Interviewer: A lone tryptophan sits in a helix at the site on our target, a HicB family antitoxin from the Terrabacteria group, possibly one domain of it. The binder is a nanobody, and both chains are numbered sequentially.

Target: MKLDDALKATYPITIIPAQEGGYVAVFPDLPGLLTQAETLEELMVMAEDAKRGWMEVVSAQGQDIPAPGSGGDVDTYSGKFNLRVPKTLHRDLARRAEREGVSLNQWAVTLLAEGNRAG

Starting nanobody: EVQLVESGGGLVQPGGSLRLSCAASGFTSRFYIMSWVRQAPGKGLEWVSYIWSLVDWINYADSVKGRFTISRDNSKNTLYLQMNSLRAEDTASYYCARSPSWFLFGGVWGQGTLVTVSS

Predicted starting complex, target first:
């Protein structure tokens, strides 16, 4: 979609309560877009700002903005899958995650999101 | 009522250390993506670090990895930037910000605190 059309469209939003309080928002149709806030009211403000920024970055890169419903089967995904990697890659990911101050899972998610968006 | 107030800047010699503080008021900072951004004199804004409490993720710009550490004290609603092994090129105004998402810079900003690294 063109930027102007995407900004007018309605995109579904998934709201996930965090265990320690607060909320995370994910847009199923806009890969890699996440935000967080303390309250649902603030979350909606943060999510709108993040969505606009995501669309502007993607458009400026010359990439198509996904239409609403293009990821409409997101609820059929658990968010878990098995991945087998070479032992050396596993070690390197674990070492990098430690240097970045995050868990292995968090580091892997970051790299997958960035790579999926970029390429 | 949402405010961020940076402090802890000053003059320091190369190789020295400083700890910057960012006092948040009007919101509970652990529920939001918080960041440090800097601006060298006459230059553009440069992202330094993010902290995402709800997904346990911290990231740094390559230029500061291994020297700078972002942290927080939730009881004081305060974000910190520990800066070690300071170099002349670290001279900048340092800003604390509440960011909309991990790939977006900006949002609500503080007034900045000046760090000068000079002999």
């Amino acid at each position: 979609m063109k930027l102007d059309d995407a900004l007018k469209a309605t995109y579904p939003i998934t709201i996930i309560p965090a265990q320690e309080g607060g909320y995370v928002a994910v847009f199923p149709d806009l890969p890699g877009l996440l935000t967080q806030a303390e309250t649902l009211e603030e979350l909606m403000v943060m999510a709108e700002d993040a969505k606009r920024g995501w669309m502007e970055v993607v458009s400026a890169q010359g990439q198509d903005i996904p239409a609403p419903g293009s990821g409409g089967d997101v609820d059929t995904y658990s968010g878990k899958f098995n991945l087998r990697v070479p032992k050396t890659l596993h070690r390197d990911l674990a070492r990098r995650a430690e240097r970045e101050g995050v868990s292995l899972n968090q580091w892997a998610v970051t790299l997958l999101a960035e790579g999926n968006r970029a390429g | 009522e949402v405010q961020l107030v940076e402090s802890g800047g000053g003059l320091v010699q190369p190789g020295g250390s400083l700890r910057l503080s960012c006092a948040a008021s009007g919101f509970t900072s652990r529920f939001y993506i918080m960041s440090w951004v800097r601006q060298a004199p006459g230059k553009g804004l440069e992202w330094v670090s993010y902290i995402w409490s709800l997904v346990d993720w911290i990231n740094y710009a390559d230029s500061v990895k291994g020297r700078f550490t972002i942290s927080r004290d939730n009881s004081k609603n305060t974000l910190y930037l520990q800066m070690n092994s300071l170099r002349a090129e670290d001279t900048a105004s340092y800003y604390c910000a509440r960011s909309p998402s991990w790939f977006l810079f900006g949002g609500v900003w503080g007034q900045g605190t000046l760090v000068t690294v000079s002999s």

What kind of evidence do we have?

Designer: All structures and binding effects here are computed predictions, not measurements. Each variant is compared with the reference, the best design so far.

Interviewer: We begin in the binder's CDR1 with T28→N. What does the threonine touch?

Designer: That is unknown, since the starting design has no reliable pose. The variant ranks higher and becomes the reference. N28 only grazes target E38, too little to explain the gain.

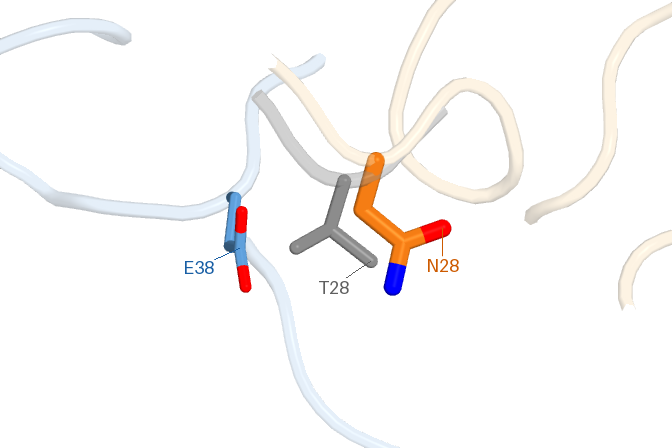
T28→N near target E38, with the old side chain gray, the new one orange and target residues blue. Only one of the repeated predictions is pictured each time, with dashes for its possible hydrogen bonds; some don't hold up in repeat predictions, and the text doesn't count them.

Interviewer: What about F31→Y/S99→L?

Designer: In CDR1, F31 rests against target G21, G22 and E38, and shares a backbone hydrogen bond with A37. S99, in CDR3, brushes target M46. The pair is predicted to bind worse. No dependable pose emerges, and neither mutation can be blamed separately.

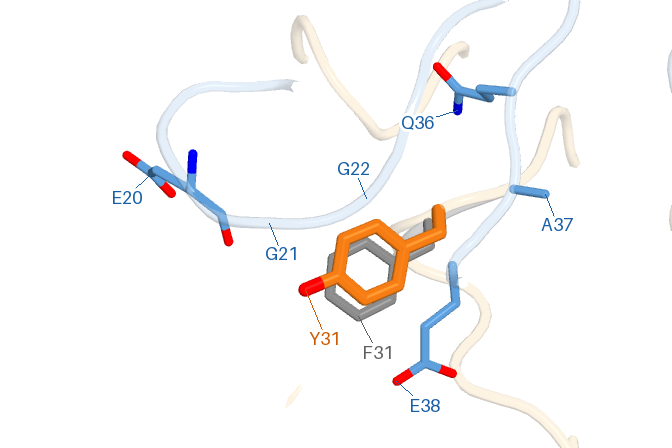
F31→Y laid onto the earlier pose, with target E20, G21, G22, Q36, A37 and E38.

Interviewer: And W102→T, in CDR3?

Designer: The tryptophan hydrogen-bonds to the backbone of target G32 and lies against E114 and R117. The result is a predicted loss, with an uncertain pose. Threonine may be too small to cover that surface.

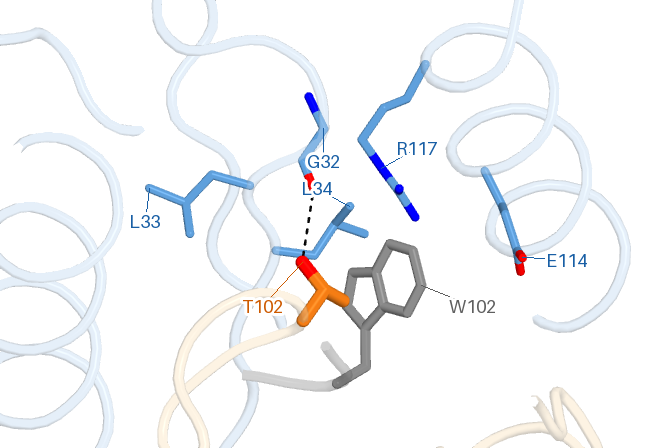
W102→T with target G32, L33, L34, E114 and R117.

Interviewer: How does Y32→S/L104→W fare?

Designer: Y32, in CDR1, packs against target A37, E38 and M46. It hydrogen-bonds to E42 and the E38 backbone, and through its own backbone to Q36. L104, in CDR3, meets target A50 and G53. The calculation disfavors this variant and cannot place it confidently. Lost tyrosine contacts, crowding by tryptophan, or both could be responsible.

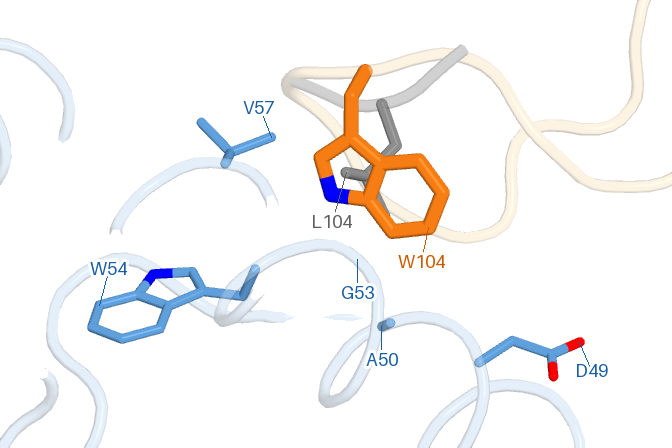
L104→W laid onto the earlier pose, with target D49, A50, G53, W54 and V57.

Interviewer: Suppose the only mutation is Y32→F.

Designer: That keeps the ring that meets target A37, E38 and M46, and removes the hydroxyl near E42. It is inferior by the score, with no settled pose. I infer that the hydroxyl's hydrogen bonding matters alongside the ring.

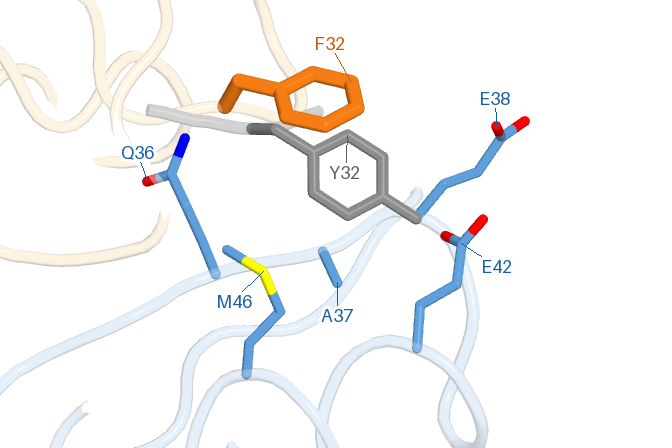
Y32→F with target Q36, A37, E38, E42 and M46.

Interviewer: What happens with F31→I?

Designer: A branched side chain replaces the ring lying over target G21, G22 and E38. The predicted loss is large, and the pose is unresolved. Glycines leave backbone exposed, which a flat ring probably covers better.

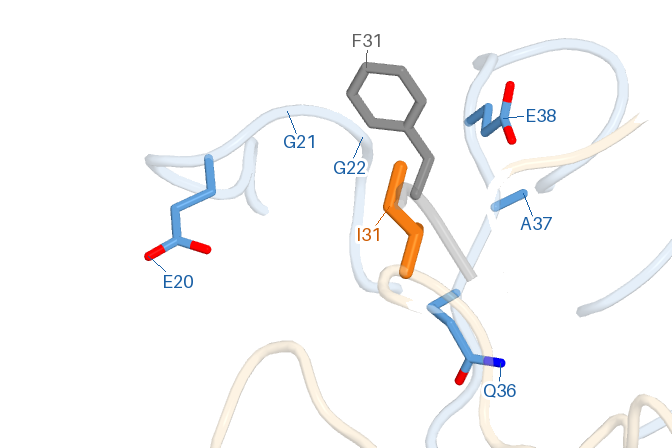
F31→I with target E20, G21, G22, Q36, A37 and E38.

Interviewer: Take W52→M/G106→R.

Designer: W52, in CDR2, leans on target L34, while G106, in CDR3, has no consistent contact. This variant is predicted to bind far better and becomes the reference. M52 still meets L34, and R106 forms a salt bridge with target D49 and a hydrogen bond to its backbone.

Binder R30 gains a hydrogen bond to the backbone of target E20, and the F31 backbone gains one to target Q36. Binder S101 loses its bond to target L34, and W102 lets go of target G32 and E114. Charge pairing is a plausible contributor, but neither mutation is tested alone.

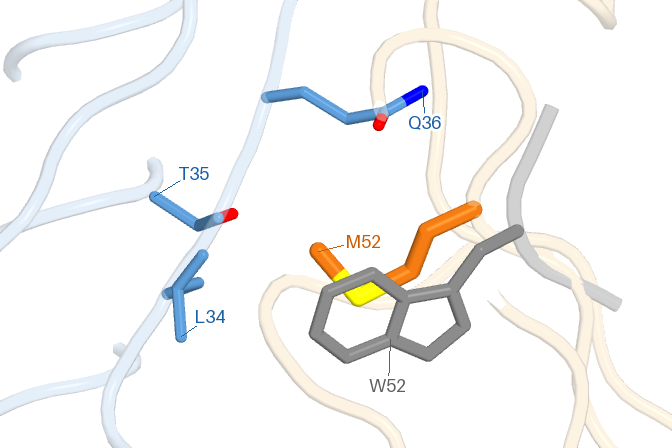
W52→M with target L34, T35 and Q36.

Interviewer: What does W102→T do in this new setting?

Designer: The tryptophan now has no lasting target contact. The variant ranks lower, and threonine makes none either, so the contacts do not explain it. An effect on the shape of CDR3 is possible.

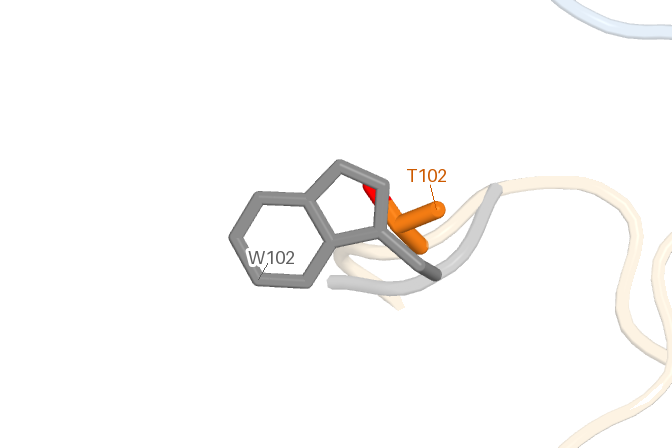
W102→T, with no target residue close enough to draw.

Interviewer: And Y32→L?

Designer: The tyrosine here contacts target A37, E38, E42 and M46, with hydrogen bonds to E42 and, by its backbone, Q36. Leucine is strongly disfavored by the calculation and gives no trustworthy pose. It lacks both ring and hydroxyl, so it probably reproduces neither the packing nor the bond to E42.

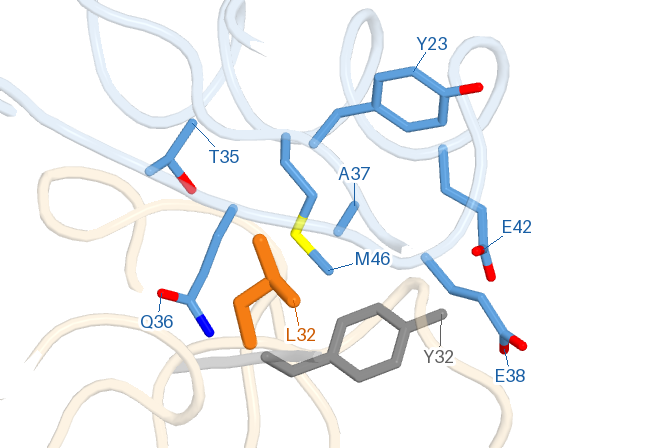
Y32→L laid onto the earlier pose, with target Y23, T35, Q36, A37, E38, E42 and M46.

Interviewer: How about R106→K?

Designer: The arginine engages both the charge and the backbone of target D49. The two designs rank about level, and the reference stays. Lysine keeps the salt bridge without the backbone bond, suggesting that positive charge counts for more than that bond.

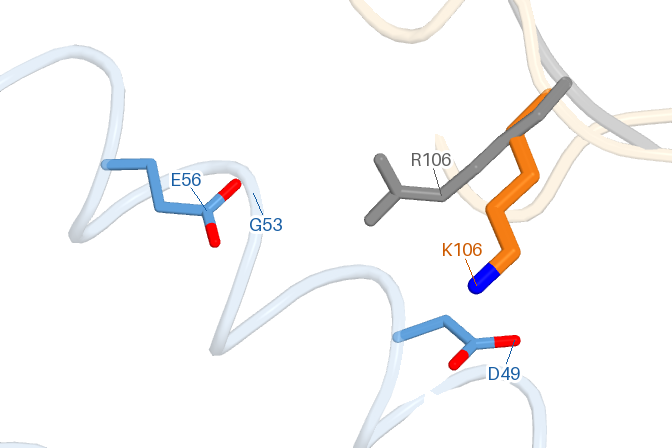
R106→K with target D49, G53 and E56.

Interviewer: In CDR2, what comes of M52→S/I58→T?

Designer: M52 touches target L34, while I58 touches target V102 and makes a backbone hydrogen bond to Q106. Together the mutations give a predicted loss. S52 hydrogen-bonds to target Q36 and binder S101 regains its bond to the L34 backbone, but T58 has no stable contact. The new bonds may not repay the lost hydrophobic packing, though the two positions cannot be separated.

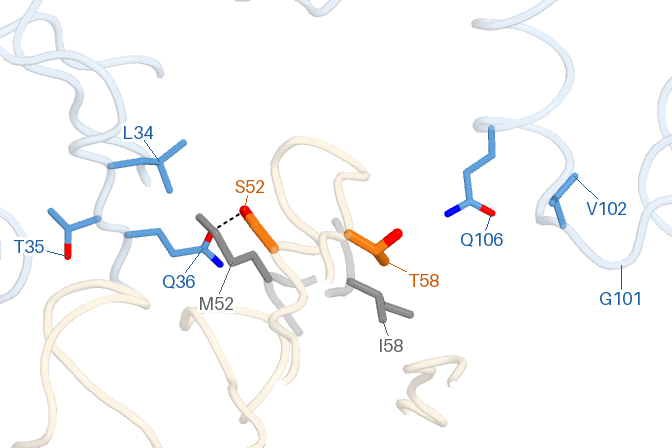
M52→S/I58→T with target L34, T35, Q36, G101, V102 and Q106.

Interviewer: Staying in CDR2, what about V55→S?

Designer: The valine only skims target V24 and Q36. Serine is inferior by the score. The pose shifts, leaving S55 faintly touching target E100. Binder Y32 and S53 gain hydrogen bonds, but F31 loses its bond to target Q36, Y32 leaves target M46, and binder L54 leaves target G22. A nonpolar side chain here may help hold the pose.

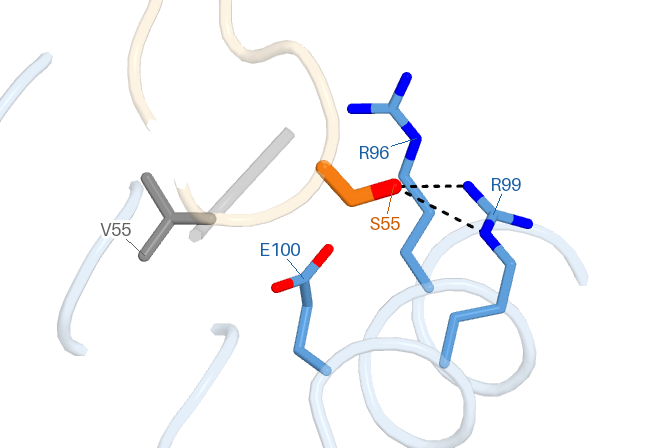
V55→S with the old binder laid onto the new pose, near target R96, R99 and E100.

Interviewer: Back in CDR1, consider F31→Q.

Designer: The phenylalanine covers target G21, G22 and E38, and its backbone bonds to Q36 and A37. Glutamine ranks far lower. It keeps those backbone bonds and the E38 contact and adds a bond to the G21 backbone, but no longer packs on the glycines. Binder R30 loses its bond to target E20, while S101 gains one to target L34. As with isoleucine, the missing flat ring is the likely cause.

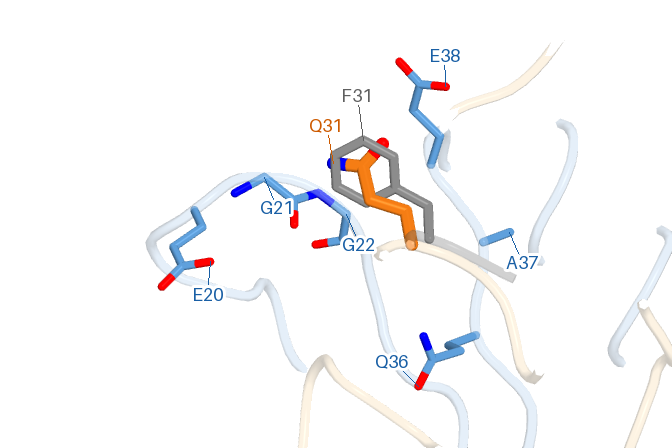
F31→Q with target E20, G21, G22, Q36, A37 and E38.

Interviewer: And V55→L?

Designer: This enlarges the side chain that lightly touches target V24 and Q36. Predicted binding is essentially unchanged, so valine stays. L55 packs against V24, and binder W57 and S101 pick up contacts with target L34 as M52 loses its own. These exchanges may cancel out.

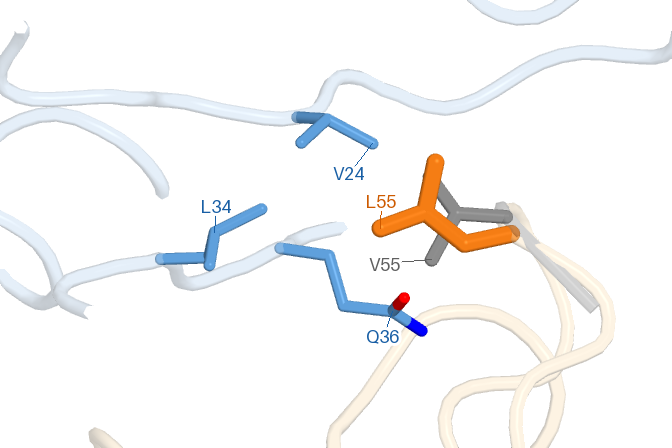
V55→L with target V24, L34 and Q36.

Interviewer: What does P100→S do in CDR3?

Designer: The proline sits against target M46, D49 and A50, with a backbone hydrogen bond to T35. Serine brings a predicted gain and is carried into the reference. It keeps those contacts and adds hydrogen bonds to D49 and the A50 backbone, while binder L104 now reaches target D49 too. Serine can donate hydrogen bonds where proline cannot, which probably suits this acidic spot.

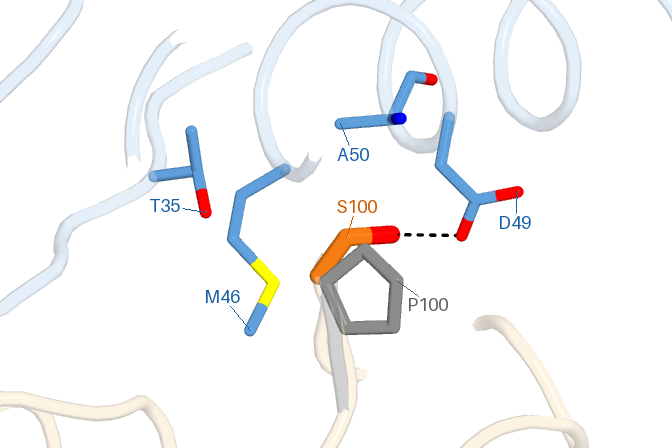
P100→S with target T35, M46, D49 and A50.

Interviewer: With S100 in place, how does W102→T compare?

Designer: The tryptophan still has no persistent target contact. The variant is predicted to bind much worse. T102 bonds to the backbones of target G32 and L34 and packs on L34, but binder S100 loses its packing against target M46, D49 and A50. Tryptophan may support a productive loop shape, which would fit all three comparisons.

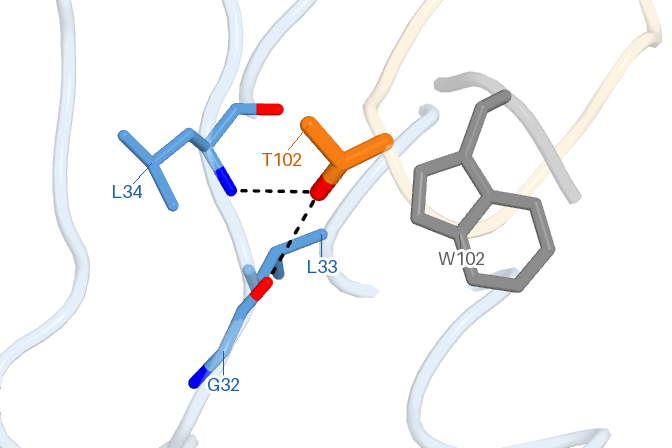
W102→T with the old binder laid onto the new pose, near target G32, L33 and L34.

Interviewer: And Y32→I?

Designer: The tyrosine still spans target A37, E38, E42 and M46, and bonds to Q36 and E42. The calculation heavily disfavors isoleucine. It makes only glancing contact with Q36, A37 and M46, presumably lacking the reach and hydroxyl to engage E42.

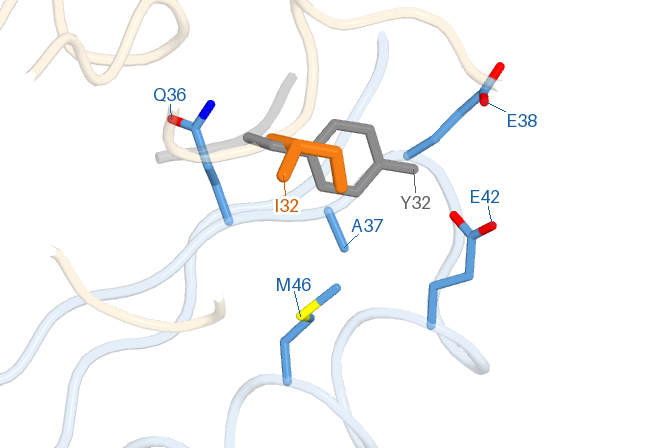
Y32→I with target Q36, A37, E38, E42 and M46.

Interviewer: Which design is best overall?

Designer: The one carrying T28→N/W52→M/P100→S/G106→R. It ranks far above the start, with a moderately confident predicted interface.

Its sequence: EVQLVESGGGLVQPGGSLRLSCAASGFNSRFYIMSWVRQAPGKGLEWVSYIMSLVDWINYADSVKGRFTISRDNSKNTLYLQMNSLRAEDTASYYCARSSSWFLFRGVWGQGTLVTVSS

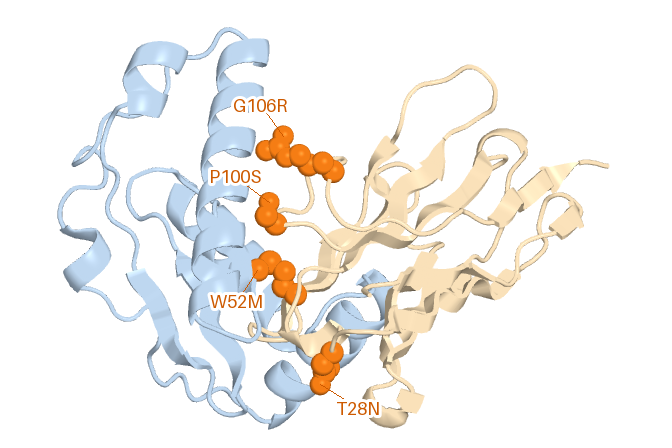
The final complex, with the target pale blue, the binder pale orange and side chains that differ from the start as orange spheres.

Interviewer: So what does this target want from a binder?

Designer: In CDR1, the predictions favor F31 lying over target G21 and G22, and Y32 offering a ring to target M46 and a hydroxyl to E42. The backbones of both bond to target Q36.

In CDR2, they favor nonpolar contacts: M52 on target L34, and valine or leucine at 55 beside target V24. Binder L54 also meets target V24, W57 meets target V109, and I58 bonds to target Q106.

In CDR3, they favor serine at 100 and arginine or lysine at 106, both facing target D49, with R106 also reaching target E56. Binder F103, never varied, packs against the site's tryptophan, target W54, and its neighbors L33, G53 and V57.

The predictions argue against losing the ring at binder position 31, replacing Y32, putting serine at 55, or trading W102 for threonine even when it appears idle. New hydrogen bonds tend to be a poor exchange here when existing packing is lost.